The site on 5-carboxymethyl-2-hydroxymuconate isomerase, from an unclassified Microbulbifer, posed a problem of mixed chemistry. On this largely helical surface, nonpolar patches lay among charges of both signs, so a binder had to cover the former without stranding the latter. The binder was a 119-residue nanobody (VHH). All structures and binding outcomes described here came from computation, and none was measured.

Target sequence: MVSCKIFLSSLKLAPDAASKLFQDLIIKELDTEEDPNVEIINTLQITPGECHIEIICSKKPSLTHQKLQTLSIQLDERARSYFQIEDPIQVRVLIFAEDFITGIN

Starting nanobody: QVQLQESGGGLVQAGGSLRLSCAASGITSSDYFMAWYRQTPGKQRERIAIIFSGDVKDYVDSVKGRFTISRDDAKNTMYLQMNSLIPEDTAVYYCNLELFEGTSAETFWGRGTQVTVSS

Residues were numbered sequentially along each chain, not by an antibody scheme. In the starting design, the first baseline, CDR1 supplied a salt bridge from D31 to target R78 and packed F33 against target S81 and Y82. In CDR2, F52 lay on target L21 and Y82, V56 on A17 and D58 on P15. CDR3 followed a target helix, with F100 on R78, T103 on I73, A105 on E77 and the G102 backbone hydrogen-bonded to Q74. Framework R47 hydrogen-bonded to the backbone of target S81 and Y82 and rested against Q84. Every replacement below was made in the nanobody.

The first candidate combined F33G, F52L and D58F, and predicted affinity fell sharply. The complex could not be modelled reliably, leaving the new contacts unknown. Removing both aromatic rings from around target Y82 may have cost more than a new ring near P15 could repay, but the three effects could not be separated.

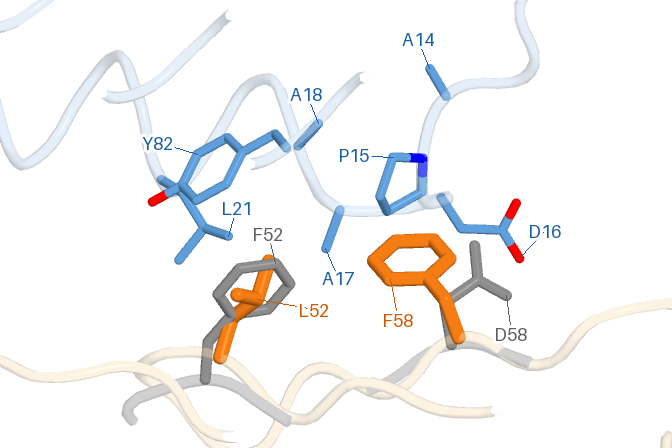
D58F and F52L, laid onto the baseline pose near target P15, L21 and Y82, with old side chains in gray, new ones in orange and target residues in blue. These views use one predicted model apiece and draw its polar contacts as dashes; the text follows the consensus of the predictions, so the two can differ.

With V56I, predicted affinity held steady. Isoleucine touched target A17 just as valine had, and its extra carbon found no new partner. The baseline was retained.

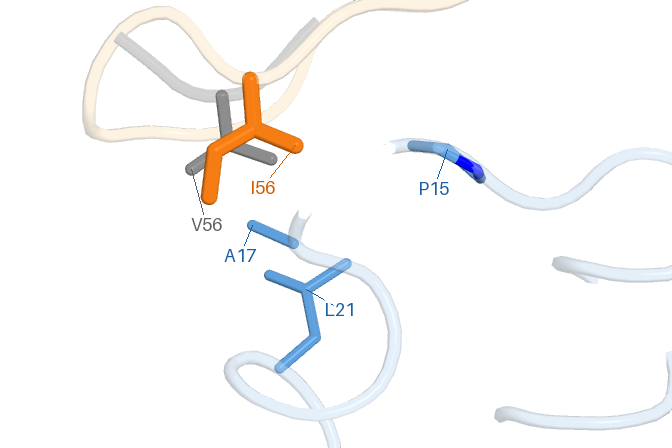
V56I beside target P15, A17 and L21.

A105R also left predicted affinity about level and was not kept. Where alanine had simply rested against target E77, arginine formed a salt bridge with it, and binder F33 picked up a contact with L21. The new positive charge also sat near target R80, whose repulsion may have offset the attraction.

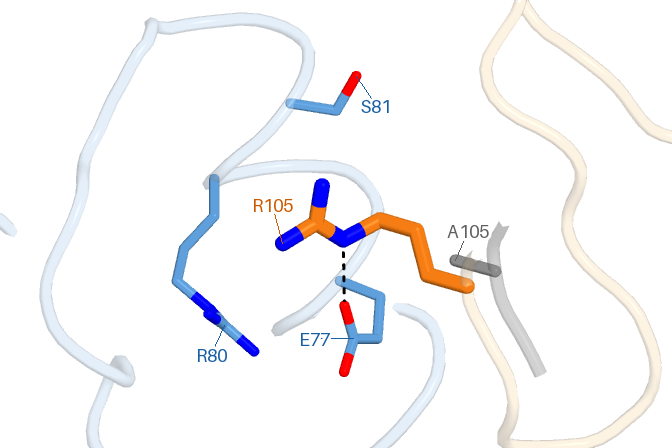
A105R with target E77, R80 and S81.

Predicted affinity fell with F33Q. Glutamine gave up the ring's packing on target S81 and Y82 for a hydrogen bond to S81, while binder D31 gained a salt bridge to target K28. Two new polar interactions apparently did not compensate for the lost nonpolar cover.

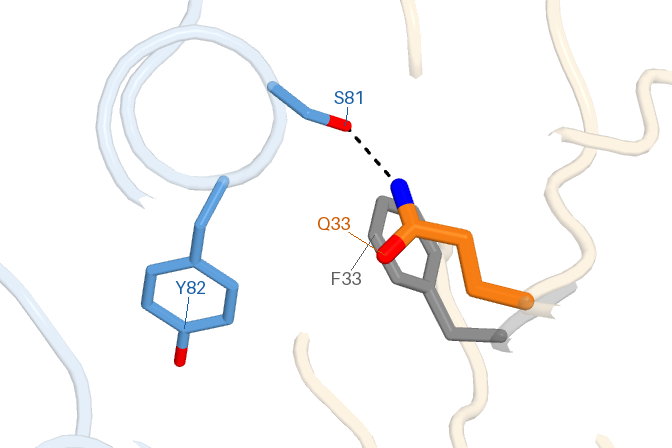
F33Q next to target S81 and Y82.

Combining D31G, F52L and F100I produced a large fall in predicted affinity, and no dependable binding mode emerged. The candidate removed the carboxylate paired with target R78 and shrank the side chains that had covered R78, L21 and Y82. Any of these changes could have contributed.

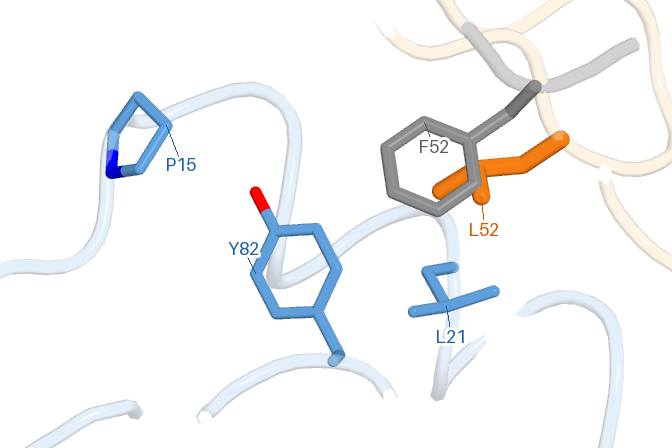
F52L near target P15, L21 and Y82.

The next candidate carried F33I, G102R and S104R, and its predicted affinity fell. Its placement was too uncertain to assign contacts. Binder S104 had only grazed target E77 and G102 had bonded to Q74 through its backbone, so two bulky cations may have been hard to accommodate there. The loss of the F33 ring was an equally plausible cause.

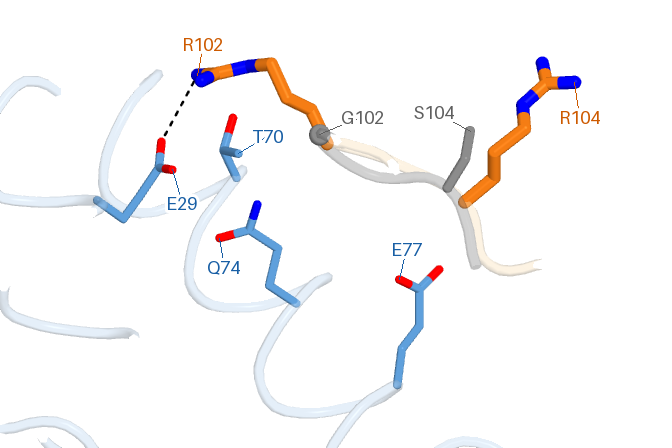
G102R and S104R with target E29, T70, Q74 and E77.

G102S made no appreciable difference to predicted affinity. The backbone hydrogen bond to target Q74 persisted, suggesting that a small side chain fitted here without adding anything. The starting design remained the baseline.

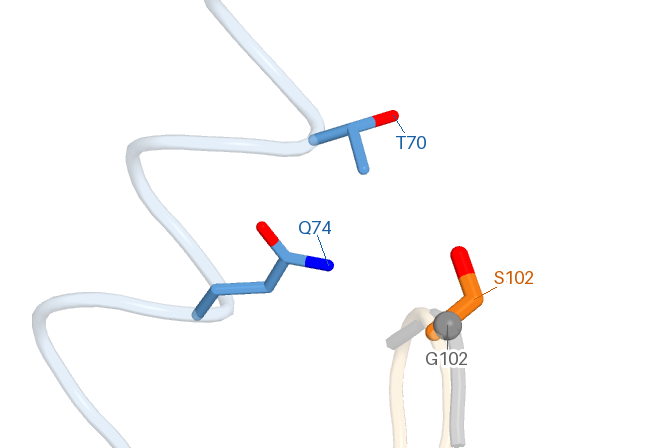
G102S near target T70 and Q74.

When D31Y, F33M and D58I were introduced together, predicted affinity dropped steeply. No trustworthy pose was obtained. Tyrosine could not reproduce the salt bridge to target R78, methionine offered S81 and Y82 a flexible chain instead of a flat ring, and isoleucine changed the contact with P15 from acidic to nonpolar. Their individual costs remained unresolved.

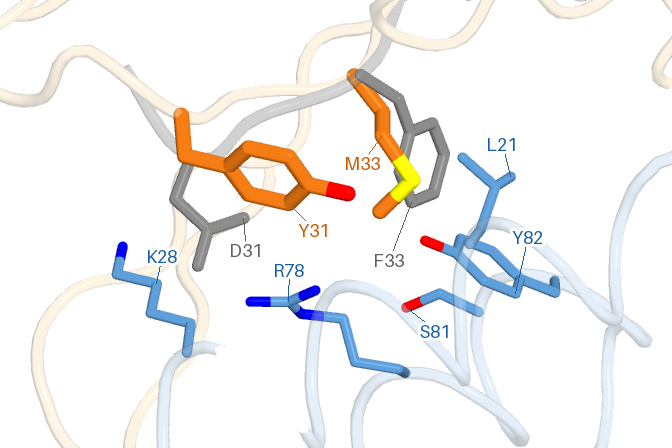
D31Y and F33M, laid onto the baseline pose, with target L21, K28, R78, S81 and Y82.

A candidate with V56I, E98D and A105R raised predicted affinity. I56 now reached target K20 and L21 as well as A17. The shorter D98 hydrogen-bonded to target S81, which glutamate had hardly contacted. R105 packed along E77 and S81 and formed a salt bridge with E77, though still close to R80, and binder F33 gained L21. V56I and A105R had each been neutral alone and E98D was never tested singly, so the gain could have come from the aspartate or from the combination. All three were carried into the new baseline.

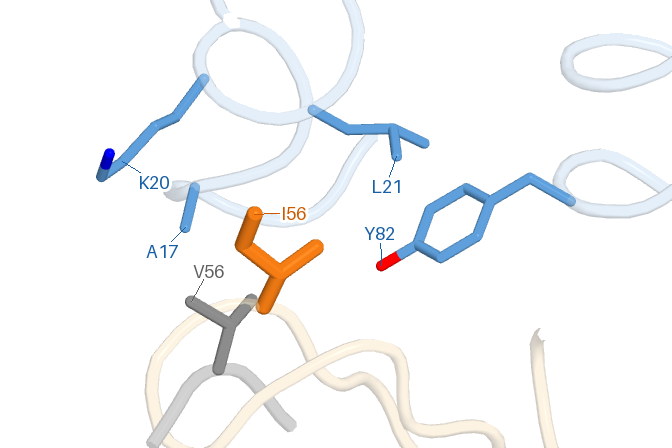
V56I with target A17, K20, L21 and Y82.

On this baseline, D55F left predicted affinity essentially unchanged and was set aside. Aspartate had made no lasting contact, and phenylalanine only brushed target A17. The position seemed too peripheral for a ring to bury useful surface.

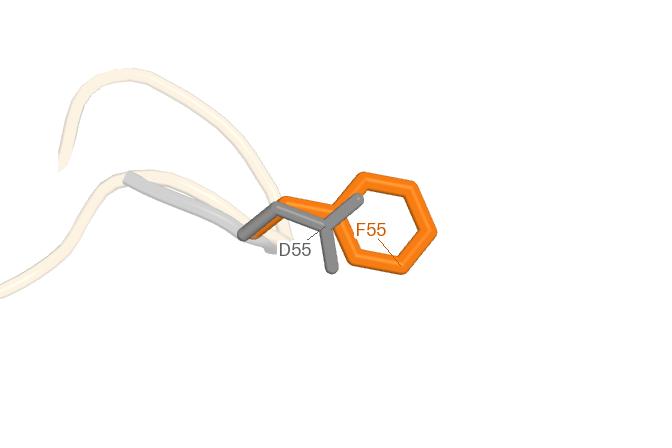
D55F, with no target residue close enough to be drawn.

Predicted affinity fell heavily for the combination of F33Q, F100R and T103V. No convincing complex was modelled. In the baseline, F33 had covered target L21, R78, S81 and Y82, F100 had covered E77, R78 and S81, and T103 had touched I73. F33Q had already been unfavorable alone, and an arginine beside target R78 may have added repulsion.

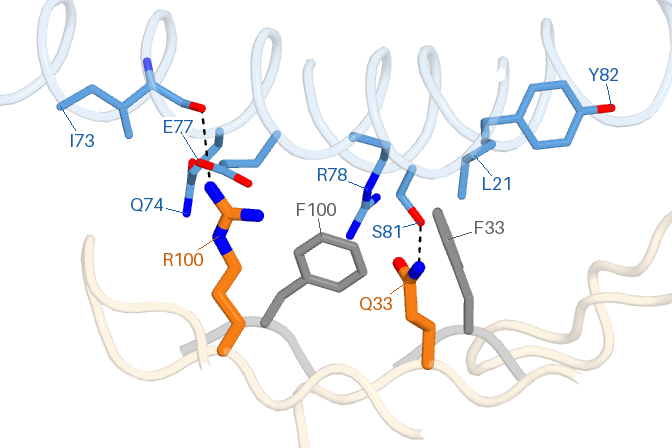
F100R and F33Q among target L21, E77, R78, S81 and Y82.

With F52P, predicted affinity rose. Phenylalanine had by then been touching only target L21, whereas proline packed on both L21 and Y82. Binder F33 lost its contact with Y82, but R105 gained a hydrogen bond to the backbone of target E77. The compact, rigid proline may have shaped CDR2 so that the nanobody settled more closely against the helices. This candidate became the baseline.

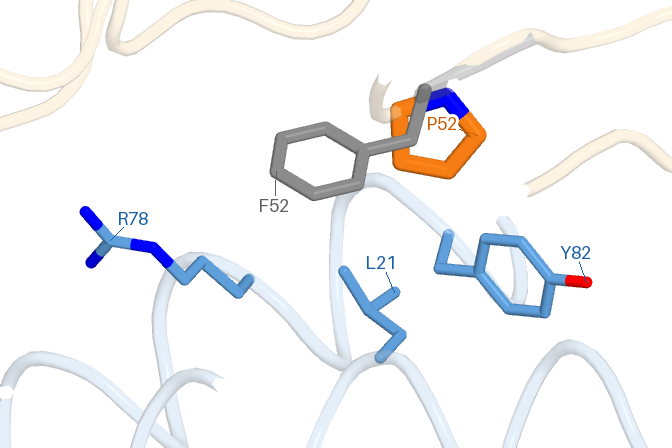
F52P with target L21, R78 and Y82.

F33L, F100T and T103E together lowered predicted affinity by a wide margin. The new contacts could not be determined with confidence. Both rings that had shared target R78 and S81 gave way to smaller side chains, and a charge was placed where threonine had met the nonpolar I73. Poorer packing was a likely explanation, though no single replacement could be blamed.

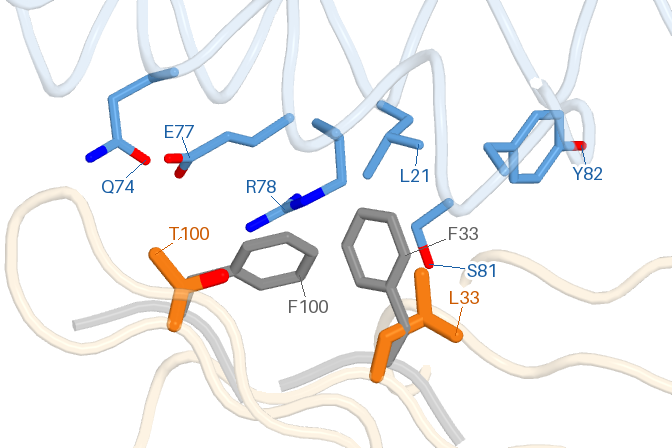
F33L and F100T near target L21, E77, R78, S81 and Y82.

F100P alone caused a steep fall in predicted affinity. Proline still touched target E77 and R78 but no longer reached S81. Binder R105 lost both its salt bridge and its hydrogen bond to E77, and I56 lost A17. These wider losses suggested that the phenylalanine had helped seat the whole interface, although proline may also have distorted CDR3.

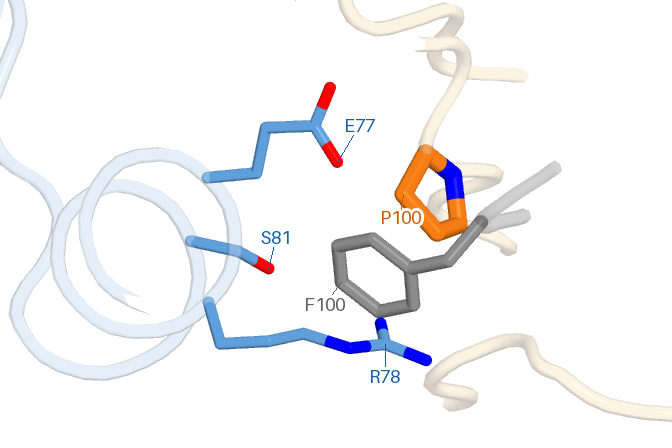
F100P against target E77, R78 and S81.

The set S30D, S53N and K57T left predicted affinity much as it was and was not adopted. Position 30 stayed clear of the target, N53 made a glancing contact with target L21, and T57 lost the marginal contact that lysine had with A17. These outlying positions appeared to contribute little.

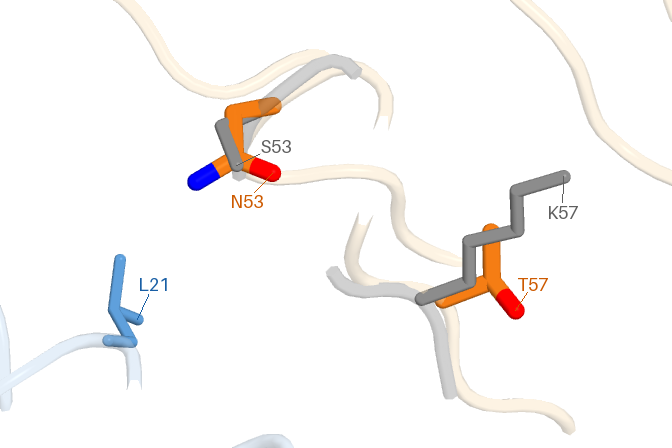
S53N and K57T near target L21.

With F100E, predicted affinity fell markedly. Glutamate formed a salt bridge with target R78, and binder D31 gained one with K28, but the ring's packing on E77, R78 and S81 disappeared. Binder F33 also lost S81, T103 lost I73, and R105 lost its hydrogen bond to the E77 backbone. As with proline, the result pointed to a need for a broad nonpolar face, which charge pairing did not replace.

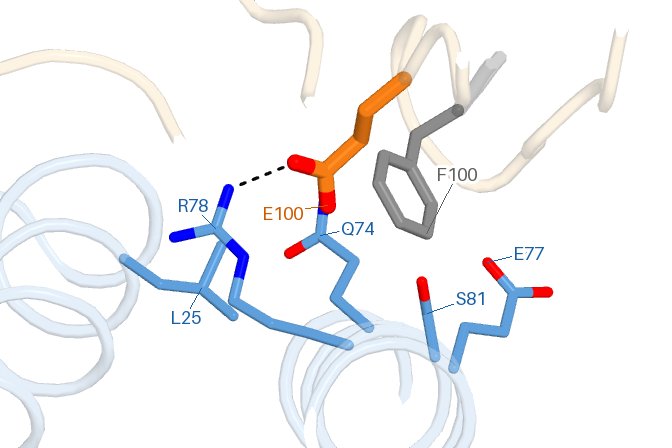
F100E with target Q74, E77, R78 and S81.

The best design overall was therefore the baseline carrying F52P, V56I, E98D and A105R. Its predicted affinity was far above that of the start, and its interface was modelled with moderate confidence.

Final nanobody: QVQLQESGGGLVQAGGSLRLSCAASGITSSDYFMAWYRQTPGKQRERIAIIPSGDIKDYVDSVKGRFTISRDDAKNTMYLQMNSLIPEDTAVYYCNLDLFEGTSRETFWGRGTQVTVSS

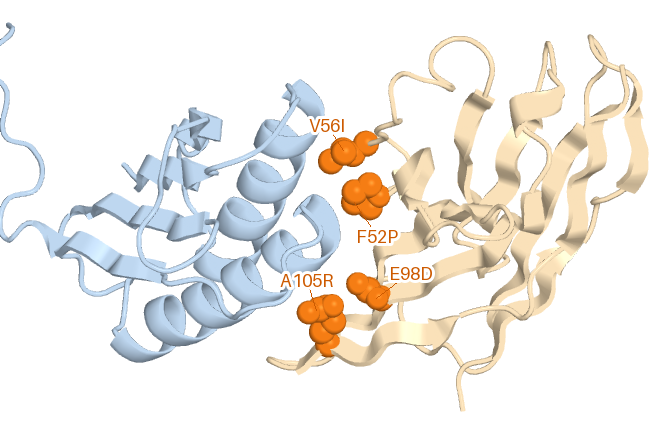
The whole final complex, with the target in pale blue, the nanobody in pale orange and side chains that differ from the start as orange spheres.

Taken together, the predictions favored aromatic rings at binder positions 33 and 100, covering target L21, S81 and the side chains of E77 and R78. Every candidate that replaced either ring lost predicted affinity. Over the patch formed by target A17, K20, L21 and Y82, they favored compact nonpolar side chains: proline at 52, together with isoleucine at 50 and 56.

Around this core, the preferred design placed a short acid at 98 to hydrogen-bond with target S81 and an arginine at 105 to pair with E77, both adopted together with I56. It kept D31 on target R78, T103 on I73, Y37 on Q84 and R47 on the backbone of S81 and Y82, though none of these was tested in isolation. The changes tried at 30, 53, 55 and 57, and serine at 102, offered little. The predictions argued most clearly against proline at 100 and against trading either central ring for a polar or charged side chain, even one that made a new hydrogen bond or salt bridge.